The target is the lysozyme inhibitor LprI N-terminal domain-containing protein from Methylobacteriaceae, and the sequence here may be one domain of it. Its binding site spans helix, strand and loop, and is rich in acidic side chains, with a few aromatic ones among them.

Target sequence: MKQASRAVLLALLLVLPAHAAPRADYEGIWAQTKAECEDDEGPNSRTLIDMAGKAGPLFDQYENHCRIEKVTGSGGTHELKLRCFEFWEEFRKKNGESRRTTARLVQNGAQSLRIDGKTYVRCLR

Starting design, an 83-residue minibinder: GWRAYEREFRGLAAQAEEAMRRLQAGDPAMEAVVRALLAQLRGVYYAVKREYPRELKTNRDARNFFIFMRRFINRQQFLLRQQ

The predicted pose of the binder on its target:
Amino acid sequence: MKQASRAVLLALLLVLPAHAAPRADYEGIWAQTKAECEDDEGPNSRTLIDMAGKAGPLFDQYENHCRIEKVTGSGGTHELKLRCFEFWEEFRKKNGESRRTTARLVQNGAQSLRIDGKTYVRCLR
Amino acid sequence: GWRAYEREFRGLAAQAEEAMRRLQAGDPAMEAVVRALLAQLRGVYYAVKREYPRELKTNRDARNFFIFMRRFINRQQFLLRQQ
Repeated sequence: MKQASRAVLLALLLVLPAHAAPRADYEGIWAQTKAECEDDEGPNSRTLIDMAGKAGPLFDQYENHCRIEKVTGSGGTHELKLRCFEFWEEFRKKNGESRRTTARLVQNGAQSLRIDGKTYVRCLR
Repeated sequence: GWRAYEREFRGLAAQAEEAMRRLQAGDPAMEAVVRALLAQLRGVYYAVKREYPRELKTNRDARNFFIFMRRFINRQQFLLRQQ
């Protein structure tokens, strides 16, 4: 058996699972009401949870832009370990004041998610 | 006082809005200008946060200005993300 064949298979497995990984039920765009799904400028604006996007594992809210550093839990209950910035440019550059915090997610069906005890509905798109 | 920071912020904000309009109209050199102005605006924000913590708790006008600064900076950064 050739060593190169095992290395190629390992490389392919590492690449393929990253591209084909199913999205978690908590990923998506969430808002406290359906009307707020189009609001990206105010304190009640939408929340984005995106594990696979170009910005990396992302928990993004109004004035709270976070890298998801770890996810624990299963079924409908998860805890996110976050590193958060008040401003997107500081998040993007990984430069500026940040804080470590957590978010607790409780999924209630495909259209409802509680984040730290607040109820959110799923937005289209 | 903090009202001097308010005047400074509003002046820089007007310049940032103009630079953003030019960027959206197709002048790519304006991206660096907007980013530099946003860094200055964040500097004012942090200066107010550091120097006037009591006023931010007890004075509605100071608190409204603080909220305005944070909202304005985040909106401009959101617009940059769309470019």

The binder meets the site with two helices. Helix 2 faces the target's E86, F87, E89 and E90, while helix 4 also touches F87 and reaches D40, E41, D60, Y62, E63, H65 and W88. All structures and binding effects here are predictions and may be mistaken. Each mutant is made from and compared with the current lead, which at first is the starting design.

What does R81Y, on binder helix 4, do?

Its predicted effect is negative. In the current lead, R81 forms a salt bridge with the target's D60 and rests against its W88. Tyrosine offers a ring but no positive charge, so losing the salt bridge is a likely cause, though the mutant cannot be placed reliably on the target.

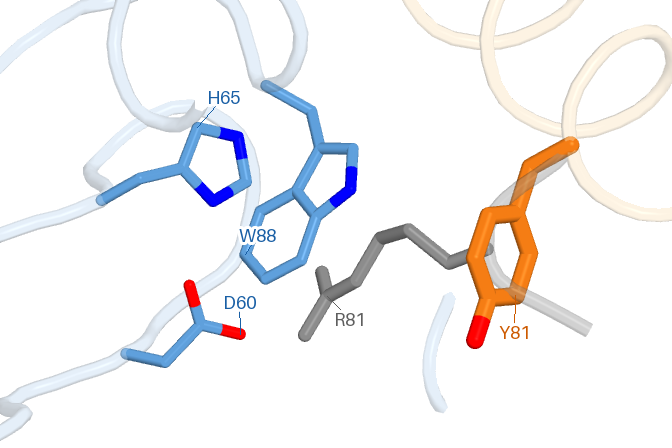
R81Y is shown with the old side chain in gray, the new one in orange, and the target's D60, H65 and W88 in blue. Each close-up shows one of several predicted models, with close polar atoms joined by dashes; a bond that most other predictions lack is treated as absent in the text.

How does N74Y, on the same helix, fare?

The predicted effect is negative. N74 lies against the target's E63 and F87 and hydrogen bonds to H65 and the backbone of E86. No dependable structure emerges for the mutant, but a bulky tyrosine probably cannot reproduce the bonds of a small amide.

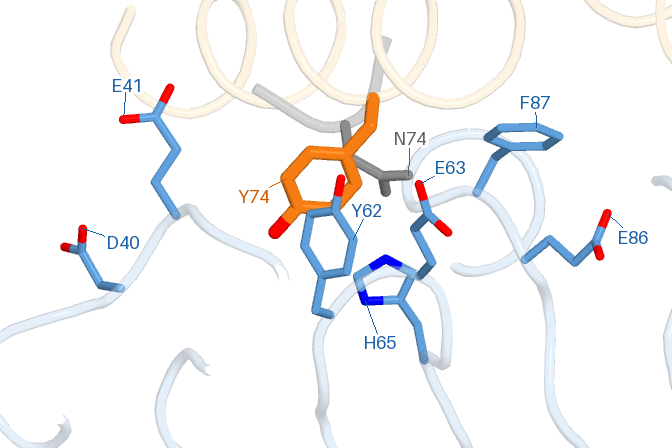
N74Y appears among target residues including E63, H65, E86 and F87.

What happens with R42H, on helix 2?

This replacement has a negative predicted effect. R42 lies along the target's F87 and E90 and pairs its charge with E90. Histidine is shorter and mostly uncharged, so it may lose that pairing, although its own position is uncertain.

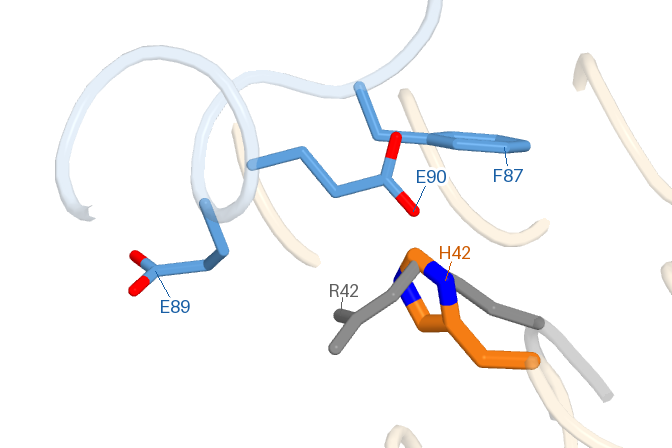
R42H is shown beside the target's F87, E89 and E90.

What comes of reversing a charge on helix 4 with R71E?

The effect is predicted to be negative. R71 leans on the target's Y62 and hydrogen bonds to it, and also makes a backbone hydrogen bond with E63. The mutant has no trustworthy placement, but a glutamate would plausibly be repelled by the acidic loops here.

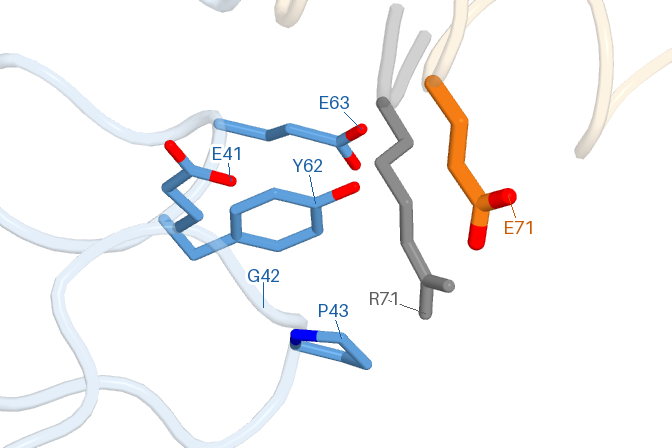
R71E is drawn with the target's E41, G42, P43, Y62 and E63.

How does the design respond to F78P?

The predicted effect is strongly negative. F78 sits on helix 4 against the target's D40, and the mutant's contacts cannot be established. Proline lacks the backbone amide hydrogen that a helix uses, so it probably distorts a segment carrying much of the interface.

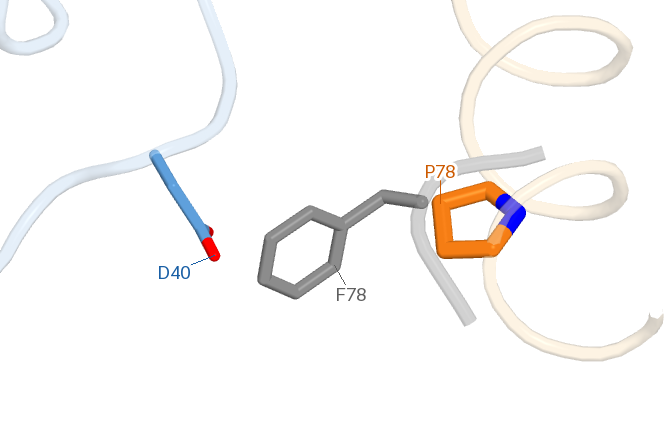
F78P is shown next to the target's D40.

What about N74V?

Here the predicted effect is strongly negative, and the complex is too uncertain to interpret. Valine is close to asparagine in size, but its side chain cannot hydrogen bond to the target's H65 or E86 backbone. Together with N74Y, this suggests that the position depends on a well-placed polar group.

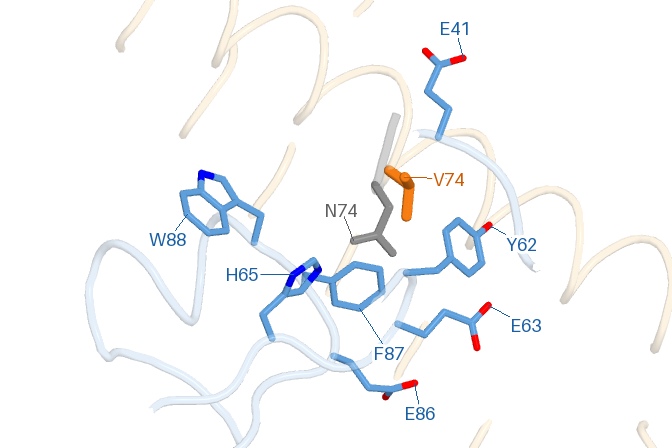
N74V appears with target residues including E63, H65, E86 and F87.

What does Q77V do on helix 4?

It has a negative predicted effect. Q77 touches E89, in a helical part of the target, and where valine would sit is unclear. Shorter, branched and nonpolar, it may suit both this polar spot and its own helix less well.

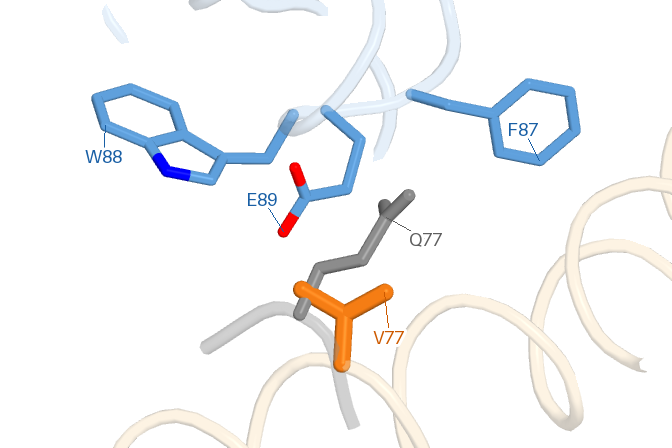
Q77V is shown with the target's F87, W88 and E89.

How does the charge reversal R35E, on helix 2, turn out?

The predicted effect comes out negative. R35 forms a salt bridge with the target's E89 but also lies near the like-charged R92. Glutamate would swap the attraction and the repulsion, so the pairing with E89 may matter more, though there is no reliable structure to confirm it.

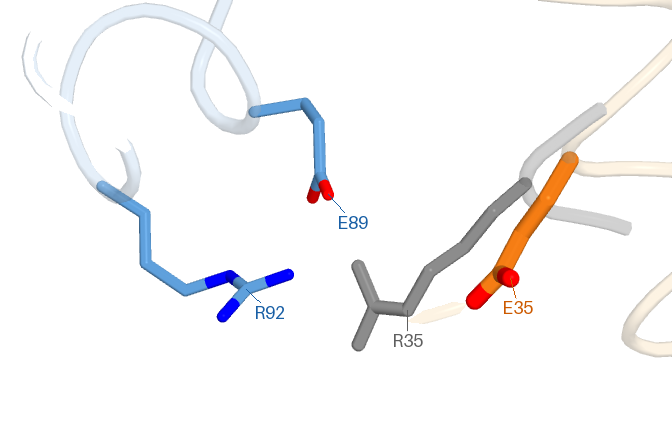
R35E is drawn alongside the target's E89 and R92.

What happens when F78K puts a lysine on helix 4?

The predicted effect is about neutral, and the current lead stays. K78 keeps phenylalanine's contact with the target's D40 and adds a salt bridge to it, while the binder's N74 gains contact with the target's Y62. These additions bring no clear benefit, perhaps because a surface salt bridge competes with water. The position does not seem to need a ring, which supports blaming the backbone for F78P.

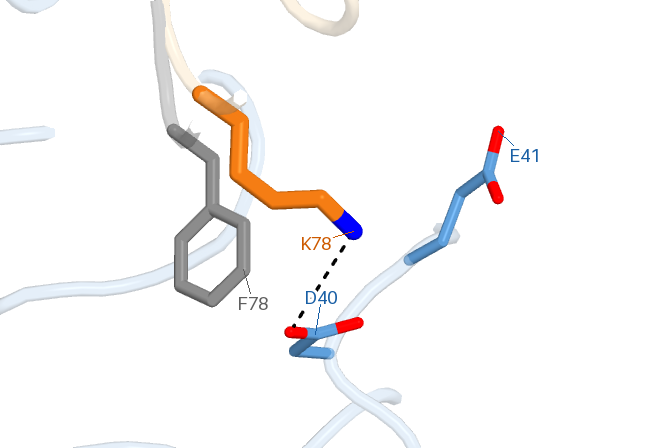
F78K is shown near the target's D40 and E41.

What does R81F do?

Its predicted effect is negative, with no well-defined binding arrangement. Phenylalanine could in principle lie against the target's W88, but like tyrosine it cannot replace arginine's salt bridge to D60.

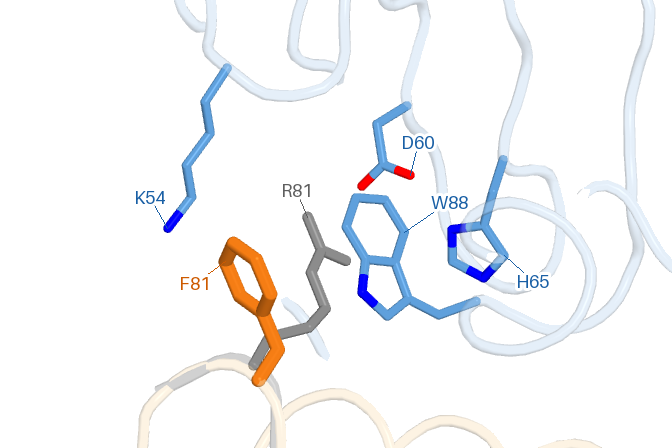
R81F appears with the target's K54, D60, H65 and W88.

And an aliphatic side chain there, R81L?

This too has a negative predicted effect. Leucine generally suits helices, yet it offers the target's D60 neither charge nor hydrogen bonds. Whether it keeps arginine's contact with W88 cannot be told.

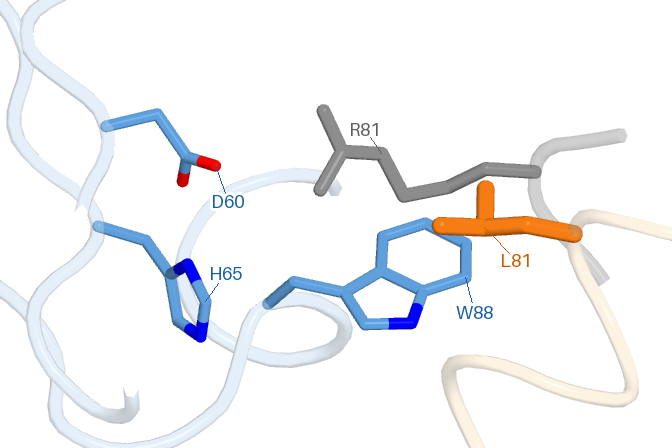
R81L is shown beside the target's D60, H65 and W88.

How does R81W fare?

The effect is again predicted to be negative, and the mutant's placement is doubtful. Tryptophan has a broad surface to offer the target's W88, but size apparently does not make up for the missing charge opposite D60.

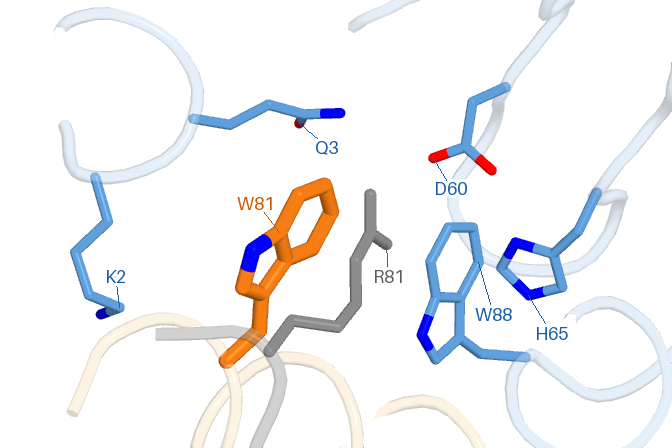
R81W is drawn with target residues including D60, H65 and W88.

What follows from Y45K, on helix 2?

A strongly negative effect is predicted. Y45 hydrogen bonds to the target's E86 and lies against both E86 and F87. Lysine might seem a natural partner for E86, but the mutant yields no convincing complex. The likely lesson is that positive charge cannot stand in for tyrosine's ring and hydroxyl here.

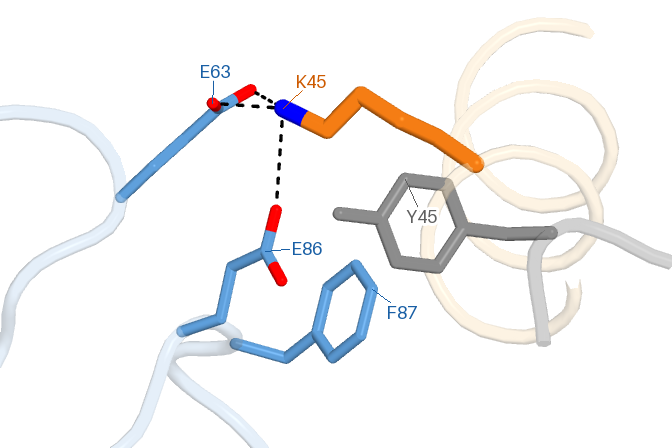
Y45K is shown with the target's E63, E86 and F87.

What about a long, flexible side chain, as in R81M?

The predicted effect is negative. M81 keeps the contact with the target's W88 but loses the salt bridge to D60. Elsewhere, the target's E89 loses contact with the binder's Q77 and gains it with R42. Every uncharged replacement of R81 does worse, which points to its charge as the feature that matters.

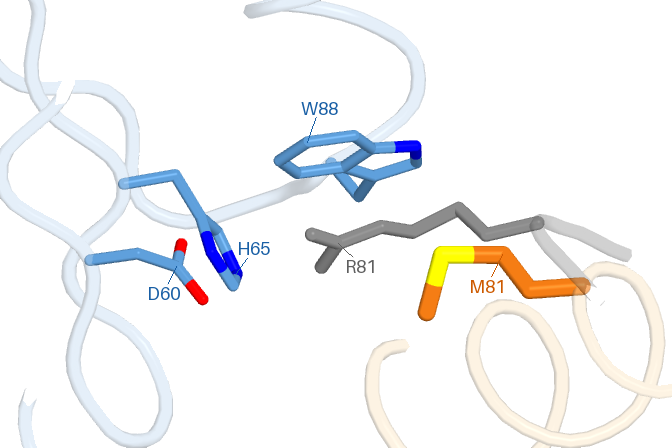
R81M appears next to the target's D60, H65 and W88.

How does Q77L turn out?

Its predicted effect is negative, and the fate of glutamine's contact with the target's E89 is unresolved. Leucine is more at home in a helix than valine, so their shared result suggests that the trouble is the loss of polarity.

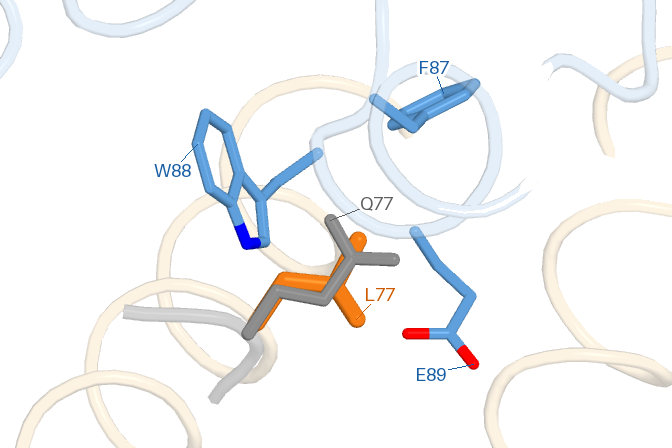
Q77L is drawn with the target's F87, W88 and E89.

What does Q77E do?

The predicted effect is strongly positive, and this mutant becomes the current lead. E77 still touches the target's E89, as glutamine does, and adds hydrogen bonds to the backbone of W88 and E89. These residues lie at the start of a helical stretch, where free backbone amide groups often welcome a carboxylate. That would explain why an acid suits this spot on an acidic target, and why valine and leucine do not.

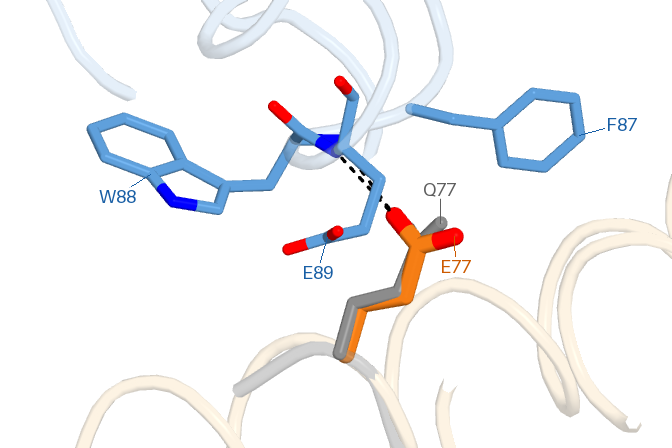
Q77E is shown beside the target's F87, W88 and E89.

With Q77E carried forward, how does R75H on helix 4 fare?

It has a positive predicted effect, so the current lead now carries R75H/Q77E. R75 lies against the target's loop residue E41 and forms a salt bridge with it, whereas H75 keeps the contact and makes a hydrogen bond instead. The contacts alone do not explain the gain, though a less flexible side chain may cost less to hold in place.

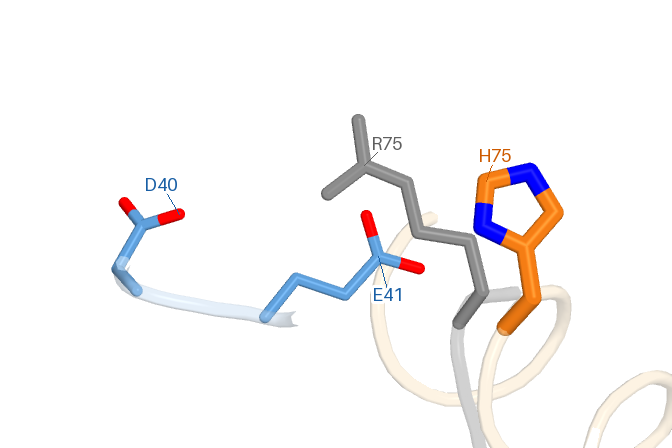
R75H appears with the target's D40 and E41.

What happens with Y46H, on helix 2?

The predicted effect is roughly neutral, and the replacement is not kept. Y46 touches the target's F87, E90 and E97 and hydrogen bonds to E90. H46 hydrogen bonds to both glutamates but sits snugly only against E97, so the added bond may offset the lost packing.

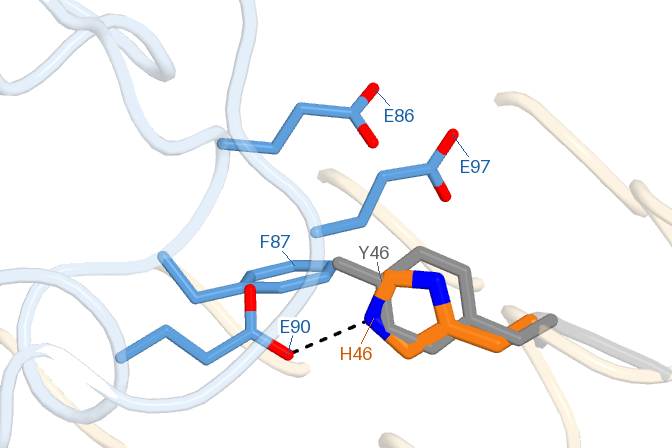
Y46H is shown with the target's E86, F87, E90 and E97.

What comes of the charge reversal R70D, on helix 4?

The effect is predicted to be negative, leaving the current lead unchanged. R70 rests against the target's E63 and F87 and forms salt bridges with E63 and E86. D70 instead touches F87 and W88 and hydrogen bonds to the backbone of W88 and E89, while the binder's Y45 and K49 lose their hold on E86. The binder appears to shift, and the new bonds evidently do not repay the losses.

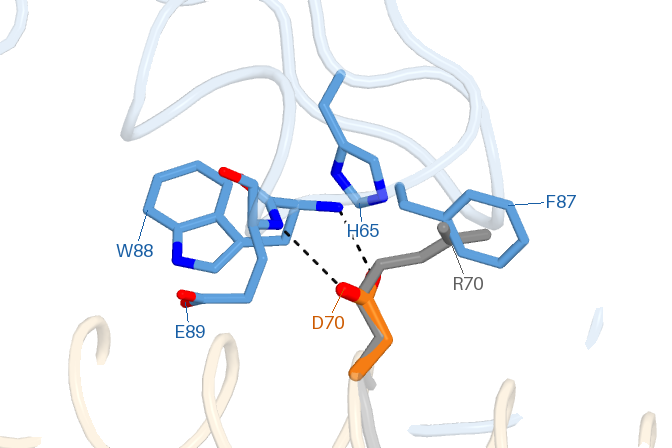
R70D is shown with the old binder laid onto the new pose, near the target's H65, F87, W88 and E89.

Which design is best overall?

It is R75H/Q77E, whose predicted effect relative to the start is strongly positive and whose interface is modelled with confidence.

Final sequence: GWRAYEREFRGLAAQAEEAMRRLQAGDPAMEAVVRALLAQLRGVYYAVKREYPRELKTNRDARNFFIFMRRFINHQEFLLRQQ

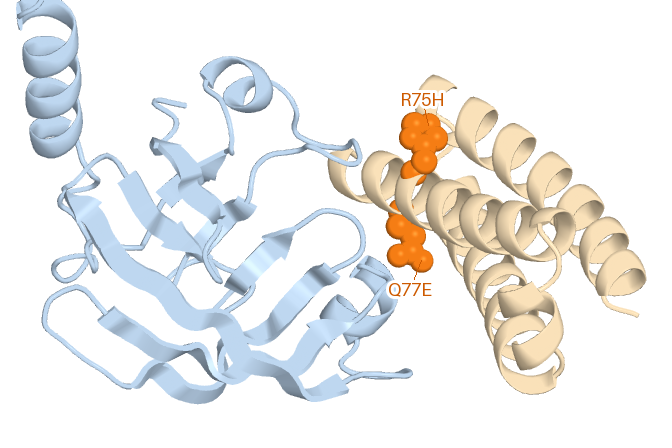
The whole final complex has the target in pale blue and the binder in pale orange, with the side chains changed by R75H/Q77E as orange spheres.

What does this target want from a binder?

The predictions favor a binder that surrounds the target's F87, using R42, Y45, Y46, R70, I73 and N74, and meets the nearby acids with positive charge. Arginine is preferred over the replacements tried at binder positions 35, 42, 70 and 81, where it forms salt bridges, and at 71, beside the target's Y62 and E63. Specific hydrogen bonding also appears to matter: tyrosine at 45, asparagine at 74, histidine at 75 and, for the largest predicted gain, glutamate at 77 facing the target's W88 and E89 backbone.

Binder positions 46 and 78 are more tolerant, accepting histidine and lysine respectively. The predictions disfavor proline at 78, acids at 35, 70 or 71, nonpolar side chains at 77, uncharged ones at 81, and trading the ring of Y45 for a charge.